Reading the interface between a nanobody and ribosomal protein uL18

The target is large ribosomal subunit protein uL18, and the starting design is a 119-residue nanobody, numbered sequentially rather than by an antibody scheme. All structures and effects on binding here are a prediction model's estimates, not measurements.

Target sequence: MITKVDRNAVRKKRHARIRKKIFGTTERPRLSVFRSNKHIYAQIIDDTKSATIVSASTLDKEFGLDSTNNIEAAKKVGELVAKRALEKGIKQVVFDRGGYLYHGRVKALADAAREAGLEF

Starting nanobody: QVQLVESGGGLVQAGGTLKLSCAASGSTSGILVEAWYRQAPGKQRELVASIDSEDDTEYADSVKGRFTISKDNAENTLYLRMNSLKPEDTAVYYCKALIRRGELLYSYWGQGTQVTVSS

Backbone model:
């Protein structure tokens, strides 16, 4: 071996390989997104309590649009979940894009939530 | 409230087959979507496959044609049959259930099962 392995560096690499999950607290809960072929779902979650604080989806009566799987639908869900969060006094969140790329429906949801007043 | 337990992971040679199971227990009414995710070292967790209450399925492009999601509602068990496995499929596999209870949505996750595909 040309160079000796640093035990502290090995420990740091091993800890970096243990992925930190995006974590929402009571004061800054997690805005989580899931989308399917038919529907778009959003949750705001307090991970310290394993509890959903508010949610919104294209299945809500208040959703009100004919199409449930496009950019417009994602914007409406983002608006709804943000409105419901603000009504509960939640203004700051940590955004969890759910393993999706940040564009399209996911970005539209996030942008609409920000426009409605959520900070992240 | 809902517990999800994965099984069926392990070490398999490239080209091989595995079948993962996810047993759900507790208050399992109201399930909207069930899904498999995976997380490889150094990568973000990604959706692998999903199935909704009407049996509409969706697959990631990287697994389409090789993996099949299915469920057995009588046994409250979700399955992932993985054929033609590649080293790139090596990951921890998690099951997820999205459940509606009243006006709120809840996500439940299993603890994961390791799948390792050797070349």
């Amino acid at each position: 071996m040309i160079t000796k392995v640093d035990r502290n560096a090995v420990r740091k690499k091993r800890h970096a390989r243990i992925r930190k999950k995006i974590f929402g607290t009571t004061e800054r809960p997690r805005l989580s997104v899931f989308r399917s072929n038919k529907h778009i779902y959003a949750q705001i979650i307090d991970d310290t309590k394993s509890a959903t604080i508010v949610s919104a989806s294209t299945l809500d009566k208040e959703f009100g649009l004919d199409s449930t799987n496009n950019i417009e639908a994602a914007k409406k869900v983002g608006e709804l979940v943000a409105k419901r969060a603000l009504e509960k006094g939640i203004k700051q969140v940590v955004f969890d894009r759910g393993g999706y790329l940040y564009h399209g429906r996911v970005k539209a949801l996030a942008d609409a939530a920000r426009e409605a007043g959520l900070e992240f | 409230q809902v517990q999800l337990v994965e099984s069926g992971g392990g070490l398999v040679q490239a080209g091989g087959t595995l079948k993962l199971s996810c047993a759900a227990s507790g208050s399992t009414s109201g399930i909207l979507v069930e899904a498999w995710y995976r997380q490889a070292p150094g990568k973000q967790r990604e959706l692998v496959a999903s199935i909704d209450s009407e049996d509409d399925t969706e697959y990631a492009d990287s697994v389409k044609g090789r993996f099949t999601i299915s469920k057995d509602n009588a046994e409250n068990t979700l399955y992932l049959r993985m054929n033609s496995l590649k080293p790139e499929d090596t990951a921890v596999y998690y099951c997820k259930a999205l459940i509606r209870r009243g006006e709120l949505l809840y996500s439940y996750w299993g603890q994961g099962t390791q799948v390792t595909v050797s070349s």

The nanobody sits against the target's strands and neighbouring loops. Its CDR3 runs along target residues Thr52 to Ser55, while CDR1 and framework Leu47 cover target Phe34, Tyr41 and Leu59. CDR2 meets the loop carrying target Asn37 and Lys38, where binder Glu54 forms a salt bridge with the lysine.

Q: What happens with L32M in CDR1 and D56A in CDR2?

A: The pair is predicted to be very damaging. Binder Leu32 lies against target Tyr41 and Leu59, and Asp56 against target Lys38, but the variant has no reliable placement. A more flexible side chain or the lost negative charge could be responsible.

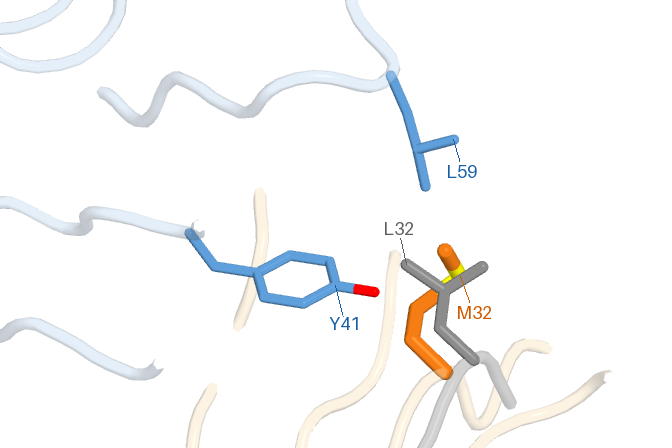
L32M beside target Tyr41 and Leu59, with the old side chain gray, the new one orange and target residues blue. Here and below, any dashes link polar atoms that lie close in one sampled model; a bond that most other predictions lack is treated as absent in the text.

Q: How do R100E and S107T, both in CDR3, fare?

A: They are expected to hurt badly, leaving the binding position uncertain. Binder Arg100 only grazes target Leu59, while Ser107 hydrogen-bonds to target Gln43. Threonine keeps a hydroxyl but adds a methyl; its effect cannot be separated from the charge reversal.

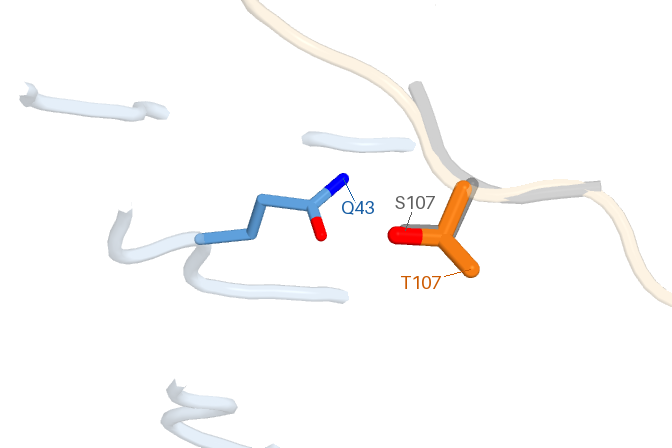
S107T near target Gln43, overlaid on the earlier pose.

Q: What about L32V in CDR1 with E58H in CDR2?

A: This variant is predicted to impair binding. Valine still meets target Tyr41 and Leu59, but histidine loses Glu58's hydrogen bond to the backbone of target Asn37. Binder Gln44 also loses its bond to target Arg97. These losses may outweigh new contacts between binder Arg100 and target Leu59.

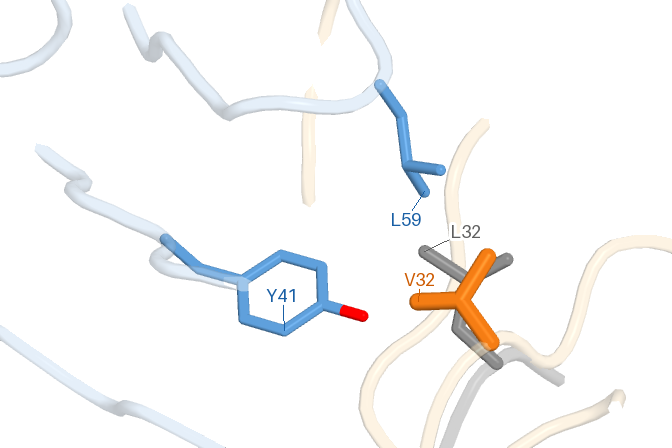
L32V with target Tyr41 and Leu59.

Q: What do S53Y and T57I do in CDR2?

A: Together they are predicted to be advantageous, and both are carried forward. Binder Ser53 has no stable contact, whereas the larger tyrosine just reaches target His39, Tyr41 and Leu59. Ile57 loses Thr57's backbone hydrogen bond to target Asn37, while binder Glu58 gains contact with target Ser36. Wider coverage may help, though neither mutation is tested alone.

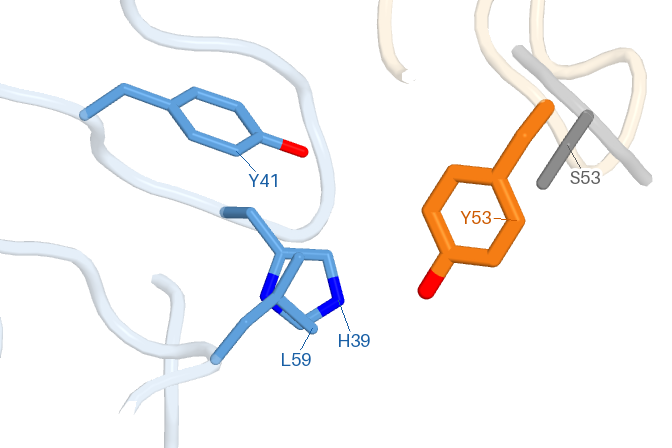
S53Y with target His39, Tyr41 and Leu59.

Q: How does L104Y in CDR3 compare with the best design so far?

A: It is predicted to diminish binding sharply. Tyrosine rests on target Val54 just as leucine does, although a hydrogen bond from binder Gln39 to the backbone of target Arg19 disappears. The contacts do not readily explain so large a setback.

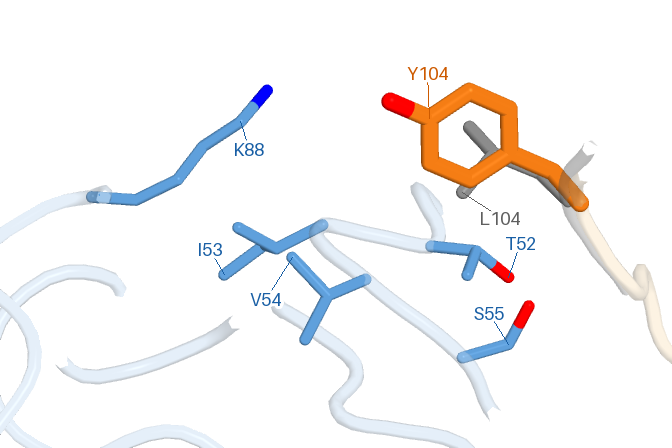
L104Y with target Thr52 to Ser55 and Lys88.

Q: What follows from L98V in CDR3?

A: This mutation is expected to hurt greatly. Binder Leu98 presses against target Tyr41, and with valine the model finds no convincing arrangement. Both are hydrophobic, so leucine's extra reach or its shape probably matters.

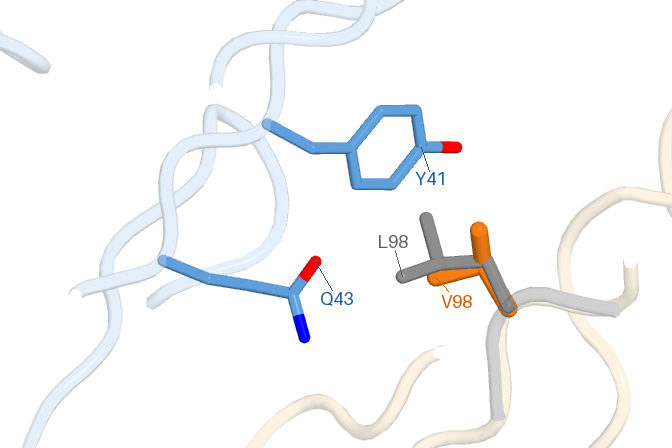
L98V with target Tyr41 and Gln43.

Q: And L105P, also in CDR3?

A: Proline is predicted to be severely damaging, and the complex becomes uncertain. Binder Leu105 nestles against target Tyr41, Gln43 and Ser55, and makes backbone hydrogen bonds with target Gln43, Thr52 and Ser55. Proline has no backbone NH and restricts the chain, so it plausibly disrupts both roles.

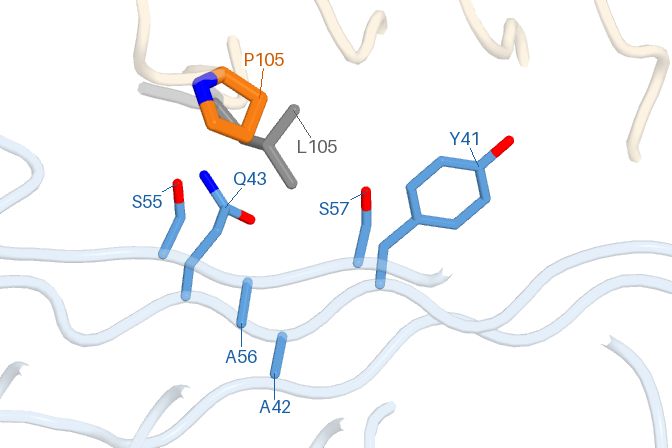
L105P near target Tyr41, Gln43 and Ser55, overlaid on the earlier pose.

Q: What comes of S50E in CDR2 with L105V in CDR3?

A: The combination is predicted to impair binding heavily, with no dependable fit. Binder Ser50 touches target Phe34, an unpromising neighbour for a negative charge. Valine retains the backbone NH but shortens Leu105's reach. Either change could be the cause.

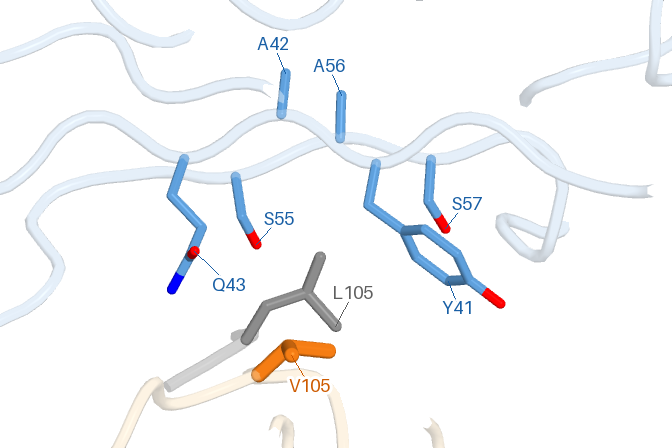
L105V near target Tyr41, Gln43 and Ser55, overlaid on the earlier pose.

Q: What if CDR3 takes E103K and S107R?

A: These are expected to hurt substantially. Binder Glu103 only brushes target Ser55, and Ser107 bonds to target Gln43; the variant cannot be placed with confidence. Arginine may crowd the serine's site, and added positive charge may suit this basic target poorly.

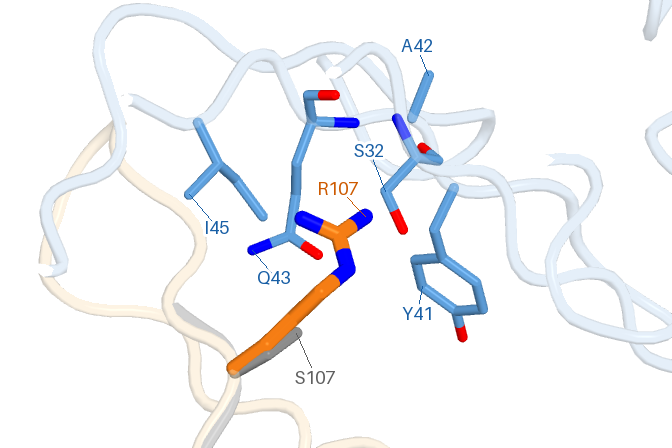
S107R near target Tyr41, Gln43 and Ile45, overlaid on the earlier pose.

Q: How does L32R in CDR1 work with L105F in CDR3?

A: The result is predicted to be highly damaging, and no clear binding mode emerges. Both binder leucines touch target Tyr41. One becomes charged and the other a rigid ring, either of which might spoil the packing.

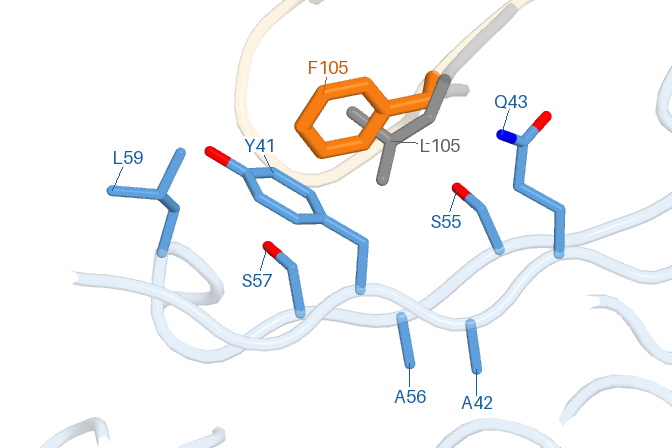
L105F with target Tyr41, Gln43, Ser55 and Leu59.

Q: What is the effect of K96R and S107G in CDR3?

A: They are predicted to diminish binding greatly, leaving the placement unresolved. Binder Lys96 only skims target Phe34, and arginine adds bulk there. Glycine removes Ser107's hydroxyl, a likely partner for target Gln43, and loosens the backbone. Their contributions remain entangled.

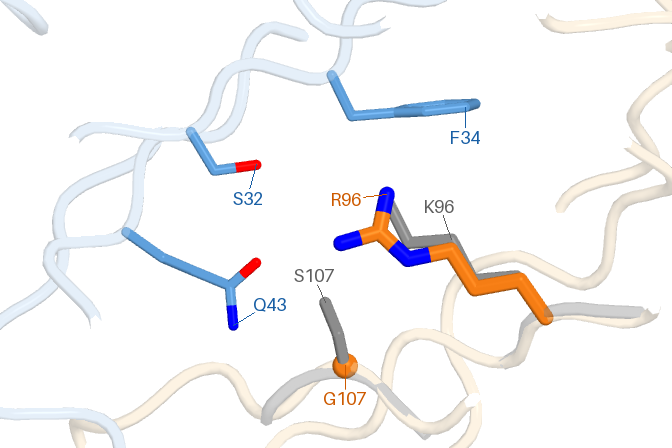
K96R and S107G near target Ser32, Phe34 and Gln43, overlaid on the earlier pose.

Q: What about V33Y in CDR1 with I57S in CDR2?

A: This pair is expected to hurt severely, with no trustworthy arrangement. Binder Val33 fits against target Phe34 and Tyr41, where another ring may lack room. Ile57 only grazes target Asn37, but its replacement could also contribute.

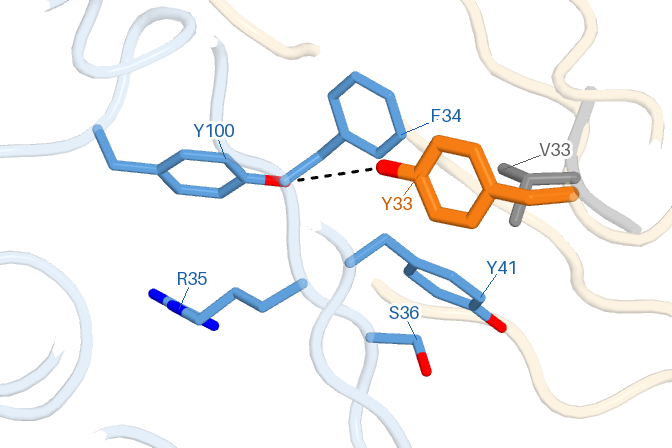
V33Y with target Phe34, Tyr41 and Tyr100.

Q: What does E58Q do in CDR2?

A: It is predicted to improve binding and joins the best design so far. Binder Glu58 touches target Ser36 and Asn37 and bonds to the latter's backbone. Glutamine instead bonds to the backbone of target Arg35, and binder Ile57 gains a backbone bond to target Asn37. Unlike glutamate, the amide can donate a hydrogen bond, which may seat the loop better.

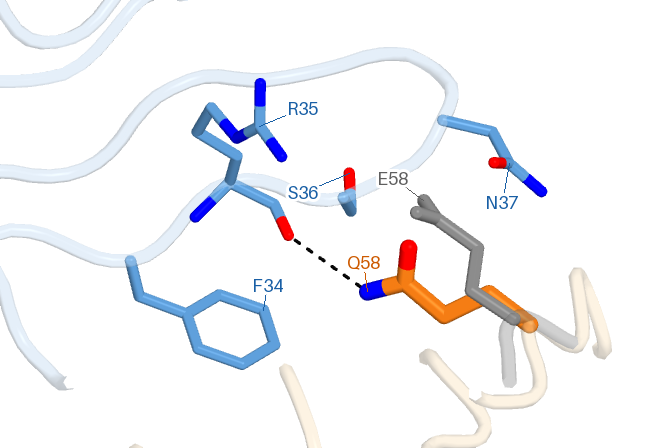
E58Q with target Phe34, Arg35, Ser36 and Asn37.

Q: What happens when L98V accompanies S107F in CDR3?

A: The variant is predicted to impair binding markedly and finds no secure position. Binder Leu98's contact with target Tyr41 and Ser107's bond to target Gln43 are both at stake. L98V alone already has a large predicted cost, so this says little about phenylalanine.

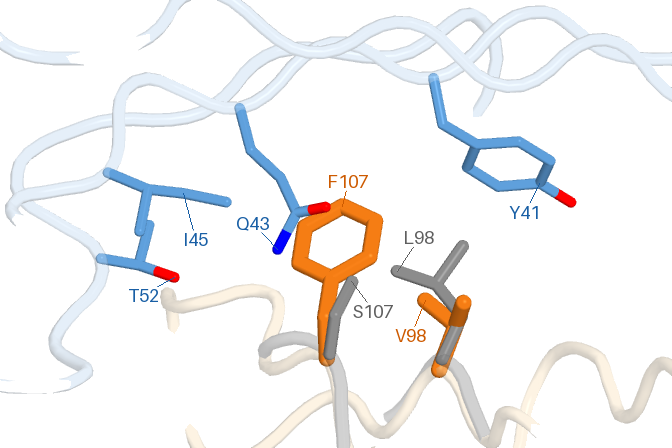
L98V and S107F near target Tyr41, Gln43 and Thr52, overlaid on the earlier pose.

Q: How do V33A in CDR1 and L98A in CDR3 fare?

A: They are predicted to be very damaging, and the fit is again uncertain. Binder Val33 covers target Phe34 and Tyr41, and Leu98 also covers that tyrosine. Alanines probably leave gaps over these rings.

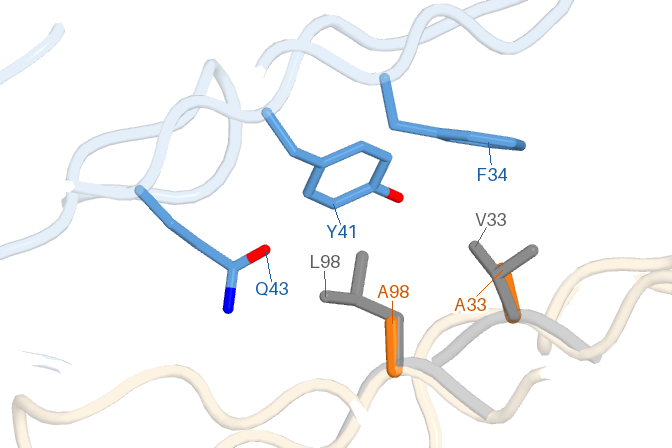
V33A and L98A near target Phe34, Tyr41 and Gln43, overlaid on the earlier pose.

Q: What comes of T28I in CDR1 with Y106W in CDR3?

A: The pair is predicted to boost binding, and both are kept. Binder position 28 has no lasting target contact before or after. Tyr106 lies on target Thr52, whereas the broader tryptophan rests on target Ala51, and binder Tyr53 now settles against target Leu59. Better packing is a plausible reason, though neither mutation is isolated.

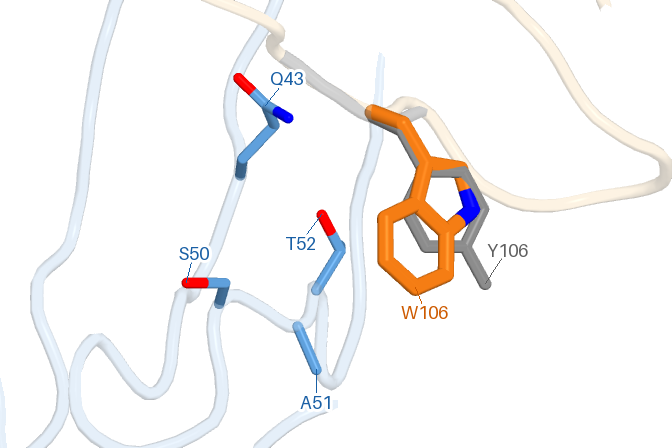
Y106W with target Gln43, Ser50, Ala51 and Thr52.

The best design overall carries T28I, S53Y, T57I, E58Q and Y106W. It is predicted to bind far better than the start, with a confidently modelled interface.

Final nanobody: QVQLVESGGGLVQAGGTLKLSCAASGSISGILVEAWYRQAPGKQRELVASIDYEDDIQYADSVKGRFTISKDNAENTLYLRMNSLKPEDTAVYYCKALIRRGELLWSYWGQGTQVTVSS

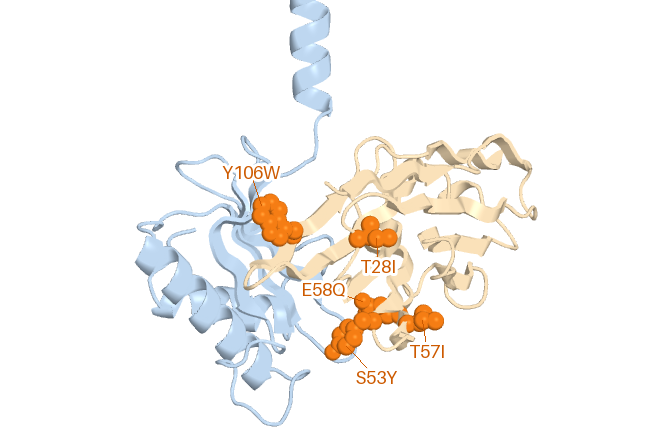
The whole final complex, with the target pale blue, the binder pale orange and side chains that differ from the start as orange spheres.

The predictions favor aliphatic side chains over target Phe34, Tyr41 and Leu59, supplied by binder Leu32, Val33, Leu47 and Leu98. In CDR3, they favor Leu104 on target Val54, Leu105 with its packing and backbone bonds, and a small, polar Ser107 facing target Gln43. Toward the edges, they favor a neutral amide at binder position 58 beside the backbone of target Arg35 and, more tentatively, aromatics at binder positions 53 and 106. Acidic binder residues Glu54 and Asp56 remain by target Lys38 and Asn37.

They argue against valine at binder position 98, tyrosine at 104 and proline at 105. Other changes at binder positions 32, 33, 105 and 107 also look risky, although that evidence comes only from paired mutations.